Substitutions in a minibinder against a YbhB/YbcL family protein

The binder covered a surface made mostly of loops on its target, a YbhB/YbcL family Raf kinase inhibitor-like protein. Prolines and glycines lined much of this site, alongside phenylalanine and methionine side chains, an acidic loop and several arginines. The binder, a 69-residue minibinder, lay against it with helices 1 and 3.

Target sequence: MTRIQLTSAVFADHAEIPRRYSGEGEDVSPPLTWTAAPAGTAELLLMCEDPDAPGPTFLHWLVTGIDPWTGGVEEGQEPHGGRSWPNGFGRPGWGGPMPPPGHGPHRYFFRLYALSEPVRLHDRPSADAVHGAVQGKELASGTLVGTYQRL

Starting binder sequence: QSRRERFIEFMLRFLRRYVRMKGGSEELLRLLRRIESGNYSREDLQELYRQYRNVYRSMSEEEREAFFQ

In silico complex, binder last:
Amino acid sequence: MTRIQLTSAVFADHAEIPRRYSGEGEDVSPPLTWTAAPAGTAELLLMCEDPDAPGPTFLHWLVTGIDPWTGGVEEGQEPHGGRSWPNGFGRPGWGGPMPPPGHGPHRYFFRLYALSEPVRLHDRPSADAVHGAVQGKELASGTLVGTYQRL
Amino acid sequence: QSRRERFIEFMLRFLRRYVRMKGGSEELLRLLRRIESGNYSREDLQELYRQYRNVYRSMSEEEREAFFQ
């Protein structure tokens, strides 16, 4: 399985996401950079999920249909060609971290998938539904983990 | 008490305090009652978190500080 390297200019892997990108701050999407997708990629899929939330894994960001030739996205922008879907807060695009104070850090998994064919999703996809839809279509993937907590 | 239970309890406390001060929609009040009764779905938990975030973001920095004493 080919690996995509997914990084951000504003936080290192397993490091704290700056407050600017959180629900406490300006709630803008962080900038991301990724290495080239393999030949045969039909689209890229970008998601951000929090498995540490109570209840199901919480979806913070979902973009499908991203052009396979892209290498990143700037802060506050949508990836080229991409279609944003409702996040767990009910709005399209990015919804930043906002765990309750005093509960320790939550992990925010940014995942980029290079897919052999487009995914099909229903109107309000859960994180689990996205993982199910990717099954059997993944050519390559990359993961970046950010953390965030409130004291 | 589990991390999940503390999270739910925190959001309930926050939203109940908000409702006492500012009022709340009938829909929000029904949600809070379902959560408090223990008779709630996974979707109710997502809605609880959504409501918490929306209320928090509607508040000024000064209001937030007063709420999280």

Nothing was measured at the bench, and all structures and binding outcomes here are computed predictions. Each candidate was made from the running best and compared with it, and its substitutions were carried forward only where stated.

1. R50->E, in helix 3, left predicted binding essentially unchanged. The arginine had hydrogen-bonded to the backbone of target G88 and F89 and rested against F89, but it sat near the like charge of target R124. Glutamate kept the F89 contact and exchanged the hydrogen bonds for a salt bridge with R124, while binder F7 gained contact with target H103. The gains and losses may have cancelled, and the starting design remained the running best.

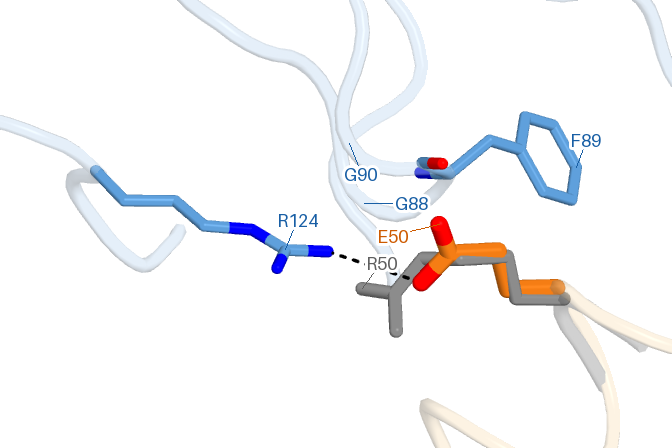
R50->E beside target G88, F89 and R124, with the old side chain in gray, the new one in orange and target residues in blue. Throughout, dashed lines are the polar contacts of just the one model drawn; only those that persist from model to model count as bonds in the text.

2. With F10->Y + R50->M, the modelled interface improved. In helix 1, tyrosine lay against target P100 and P101 just as phenylalanine had. In helix 3, methionine kept the contact with target F89, giving up the backbone hydrogen bonds but removing the positive charge near target R124. A neutral side chain may suit that spot, although neither substitution was tested alone. This candidate became the running best.

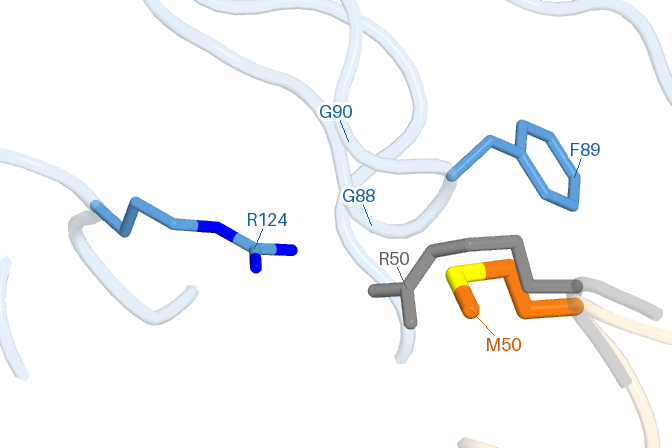
R50->M with target G88, F89, G90 and R124.

3. Y56->G was predicted to destabilize the complex severely. The tyrosine had reached from helix 3 to target E24 and M98. With glycine there, the binder could not be placed reliably, so no new contacts could be read. Glycine removes the whole side chain and also tends to loosen a helix, and either effect could have contributed.

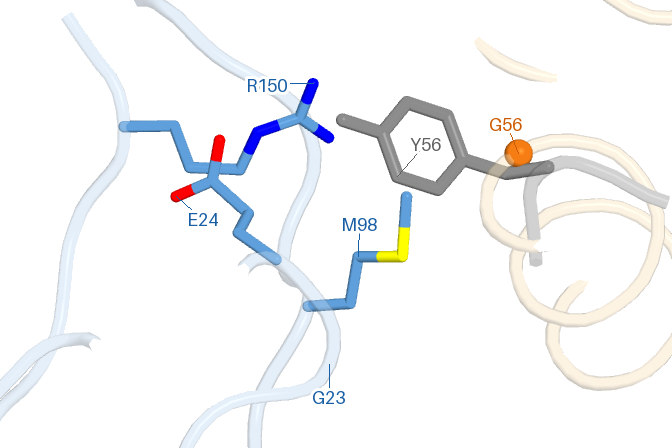
Y56->G with target E24, M98 and R150.

4. R42->E reduced predicted binding. In the running best, this helix 3 arginine lay along target G55 and P56 and hydrogen-bonded to the G55 backbone. Glutamate still touched both residues, but the bond was gone. A carboxylate cannot donate a hydrogen bond to a backbone carbonyl, which plausibly accounted for the loss.

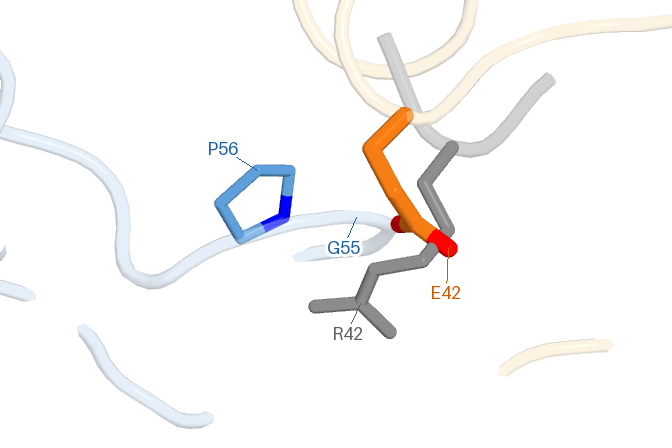
R42->E with target G55 and P56.

5. R57->M made no appreciable difference to predicted binding. From helix 3, the arginine had formed a salt bridge with target D27 and a hydrogen bond to the backbone of target G23. Methionine lay against the same residues without either polar interaction. Packing apparently could stand in for those bonds at the acidic loop, but the running best kept R57.

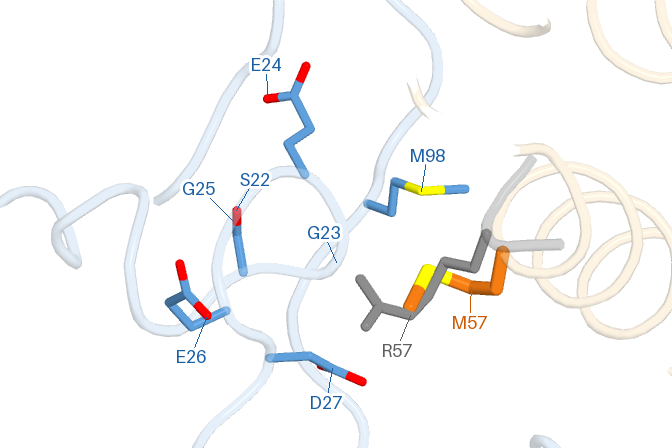
R57->M with the target stretch from S22 to D27, and M98.

6. The substitution Y52->L caused the modelled interface to deteriorate. The helix 3 tyrosine had leaned on target M98 and hydrogen-bonded to target R150. Leucine, shorter and without a hydroxyl, only grazed M98, and the salt bridge between binder R57 and target D27 also disappeared. Both the reach of the ring and its polar tip probably mattered.

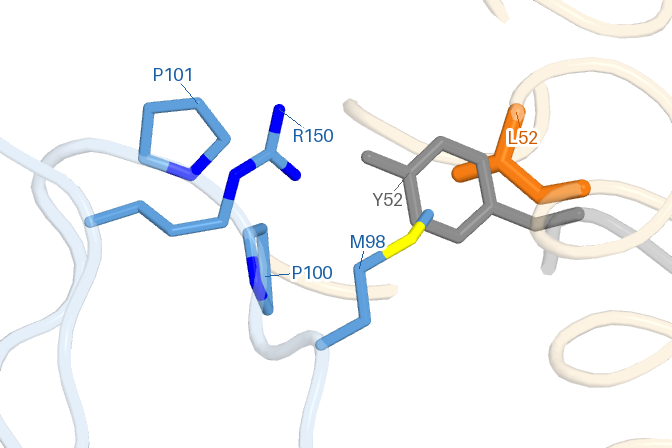
Y52->L with target M98, P100, P101 and R150.

7. R42->H was predicted to destabilize the complex. Histidine kept contact with target P56 but neither touched target G55 nor bonded to its backbone. Binder L45 also lost contact with target P54, and binder R57 lost its salt bridge. Histidine can donate a hydrogen bond, so the likely shortcoming was its reach.

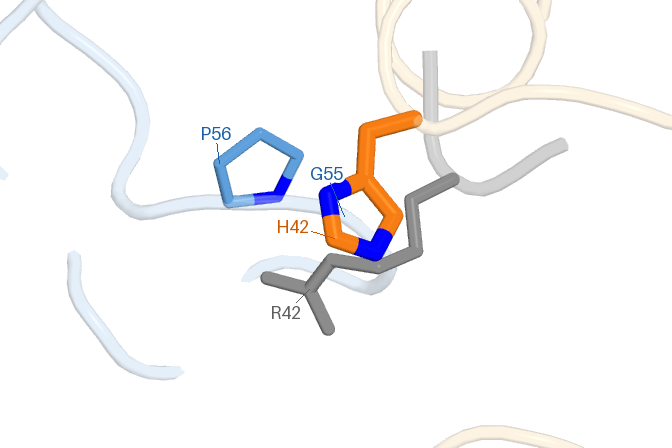
R42->H with target G55 and P56.

8. With Y49->W, predicted binding was reduced. The tyrosine had projected from helix 3 among target F58, F89 and M98, hydrogen-bonding to the M98 backbone. Tryptophan kept the phenylalanines but lost M98 altogether. Binder R3, L45 and Q46 lost interactions too, and binder R64 came near the like charge of target R19. Such scattered changes suggested that the larger ring had shifted the whole binder.

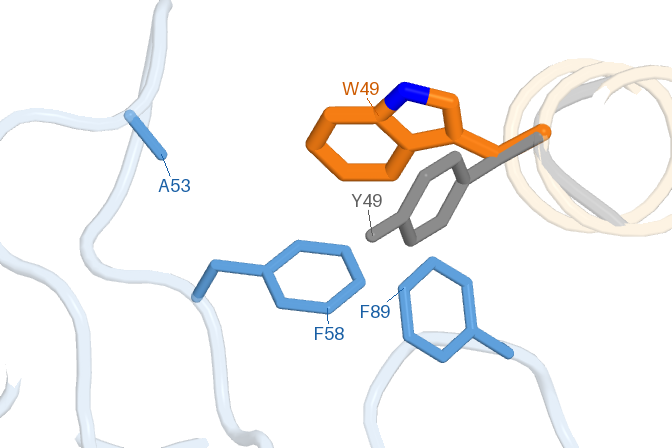
Y49->W with target A53, F58 and F89, the old binder superimposed on the new pose.

9. After R3->S, in helix 1, the modelled interface deteriorated. The arginine had hydrogen-bonded to the backbone of target H103 and P105, whereas serine made only glancing contact with H103. Binder L45 also came away from target P54. Serine was presumably too short to engage that loop as the arginine had.

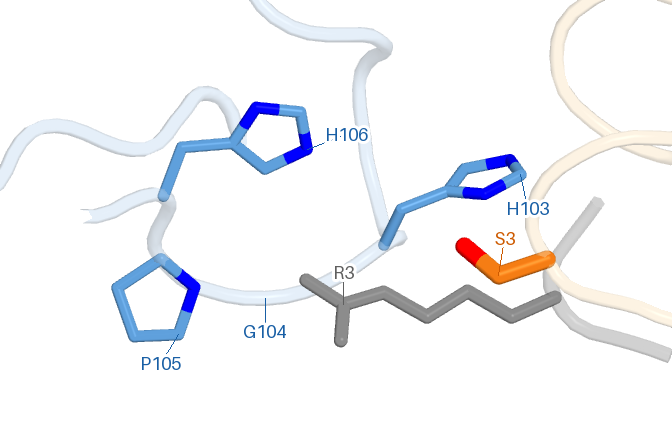
R3->S with target H103, G104, P105 and H106.

10. M50->L reduced predicted binding. Both side chains rested on target F89, so the local contacts did not explain the result. Elsewhere, binder R3 lost its hydrogen bond to the target H103 backbone, and binder R53 lost contact with target G95. Branched leucine may have seated the helix less well than flexible methionine.

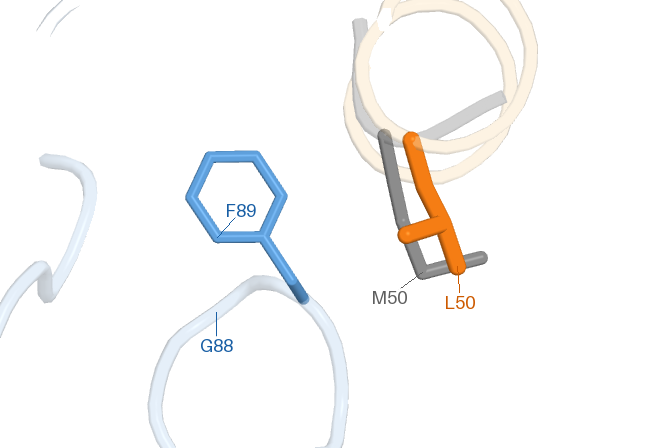
M50->L with target G88 and F89.

11. R42->W + R57->N made the modelled interface deteriorate sharply. The candidate removed the arginine bonded to target G55 together with the one engaging target G23 and D27, and no trustworthy binding pose emerged. The earlier sensitivity of position 42 made tryptophan a reasonable suspect, but its effect could not be separated from that of the asparagine.

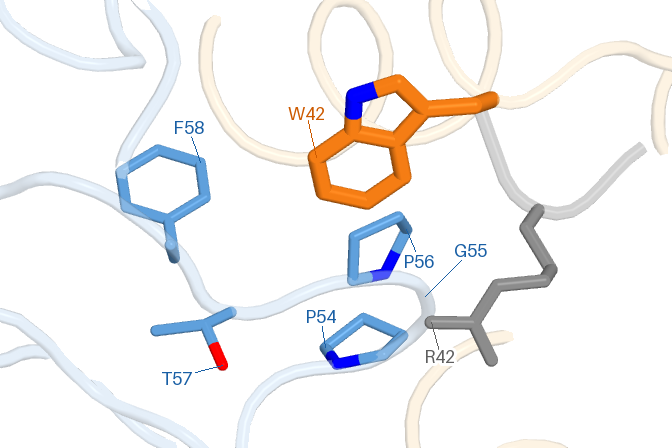
R42->W with the target stretch from P54 to F58.

12. R4->K, in helix 1, was predicted to stabilize the complex. In the running best, the arginine had only brushed target P54. Lysine settled against that proline and hydrogen-bonded to the backbone of target A53, and binder I8 came into contact with P54 as well. Since the charge was the same, the smaller end group probably fitted the loop better. K4 was carried forward.

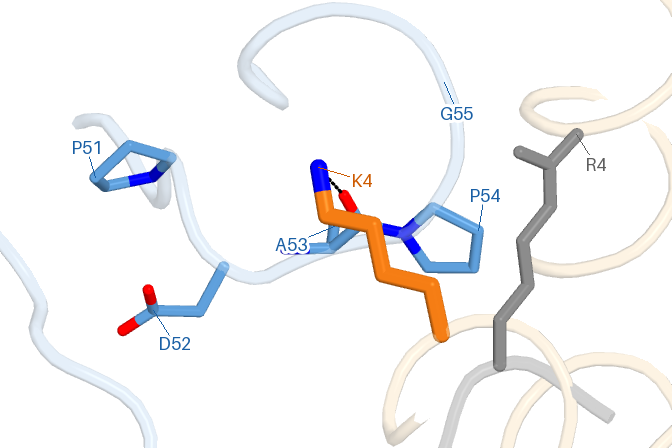
R4->K with target P51, D52, A53, P54 and G55.

13. For Y52->Q + Y56->F, predicted binding was reduced. Glutamine hydrogen-bonded to the backbone of target M98, but lacked the tyrosine's packing there and its bond to target R150. Phenylalanine preserved the M98 contact at position 56. Binder M11 and R42 gained contacts, while binder K4 lost target P54 and binder F7 lost target P99 and H106. The result fitted a need for tyrosine at position 52, though a cost from F56 could not be excluded.

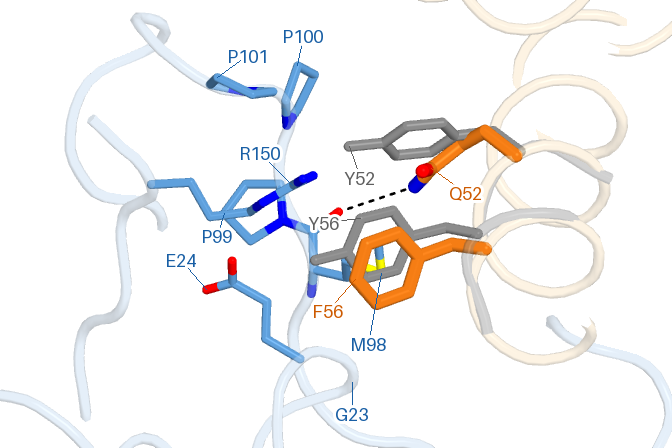
Y52->Q + Y56->F with target E24, M98, P100 and R150.

14. I8->V improved predicted binding. Valine, one carbon smaller, touched target P54 from helix 1 as isoleucine had. The gains appeared nearby, where binder K4 met target D52 and binder L45 met target G55. Trimming the side chain may have let both helices sit closer around this loop. The candidate became the running best.

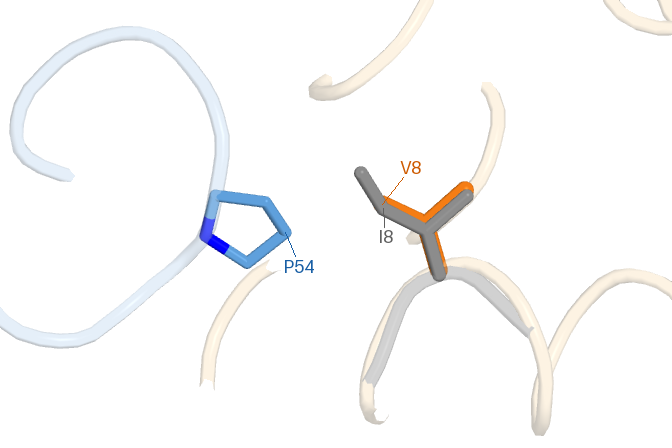
I8->V with target P54.

15. With L45->F, predicted binding stayed about level. The helix 3 leucine had contacted target P54 and G55, whereas phenylalanine scarcely reached P54. The contacts did not explain why this thinner packing carried no clear cost, and the position may simply have contributed little. L45 was retained.

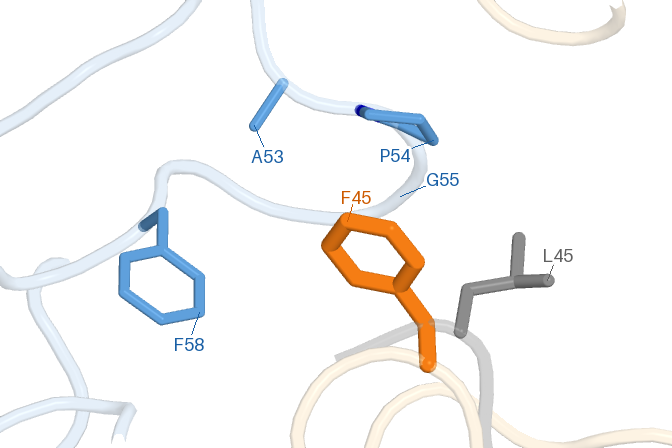
L45->F with target A53, P54, G55 and F58.

16. R53->Y was predicted to stabilize the complex. The helix 3 arginine had formed a salt bridge with target D27 and touched target F89, G95 and M98, but it lay near the positive charge of target R91. Tyrosine lay against D27 and hydrogen-bonded to it, keeping F89 and M98 while losing G95. Binder Y49 also gained contact with target A53. The neutral ring probably relieved the repulsion while serving both the acidic and the nonpolar neighbors, and Y53 was kept.

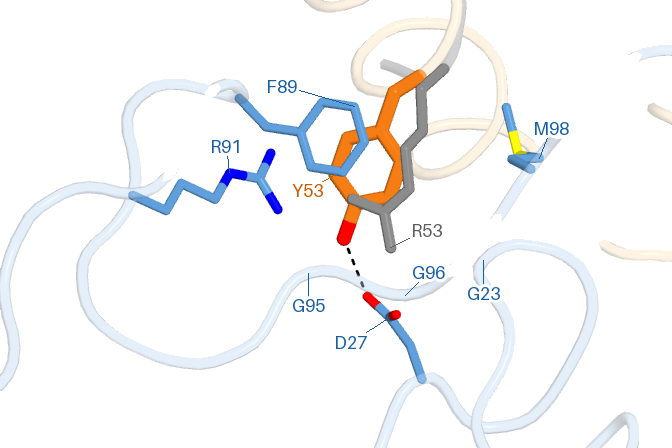
R53->Y with target D27, F89, R91, G95 and M98.

Candidate 16 was the best design overall. It carried R4->K + I8->V + F10->Y + R50->M + R53->Y, its interface was modelled with confidence, and its predicted binding was greatly improved over the start.

Final binder sequence: QSRKERFVEYMLRFLRRYVRMKGGSEELLRLLRRIESGNYSREDLQELYMQYYNVYRSMSEEEREAFFQ

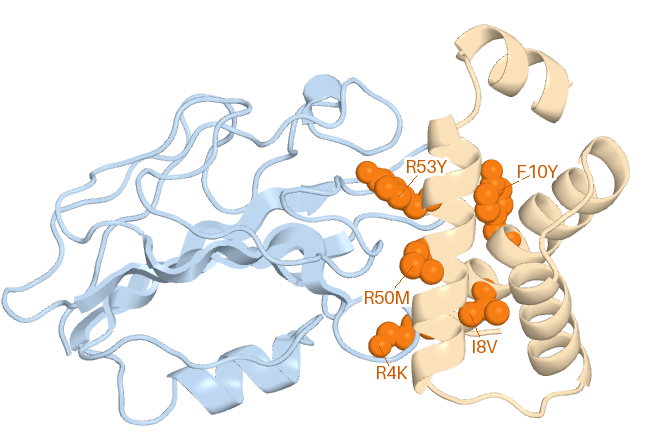
The whole final complex, with the target in pale blue, the binder in pale orange and the side chains that differ from the start as orange spheres.

Against this target, the predictions favored a row of binder tyrosines at positions 49, 52, 53 and 56, gathered around target M98. Binder Y49, Y52 and Y53 combined ring packing with hydrogen bonds, to the target's M98 backbone, R150 and D27 respectively, while Y56 covered target E24. Beside them, methionine was preferred to leucine at position 50, against target F89. Neutral side chains at 50 and 53 appeared to suit the neighborhood of target R124 and R91, and a salt bridge in itself promised no gain.

Along the proline-rich loops, the predictions favored long hydrogen-bond donors that reached the target backbone: arginine at binder position 3 for H103 and P105, arginine at 42 for G55, and lysine at 4, which bonded to P51 in the final model. A compact valine at position 8 suited target P54. Binder F7 and Y10 covered the prolines around target P100, although their separate contributions were not tested. Positions 45 and 57 were more forgiving, accepting phenylalanine and methionine respectively. The changes to avoid, by these predictions, were shortening the donors at 3 and 42, enlarging the ring at 49, and removing the ring at 52 or 56, above all for glycine at 56.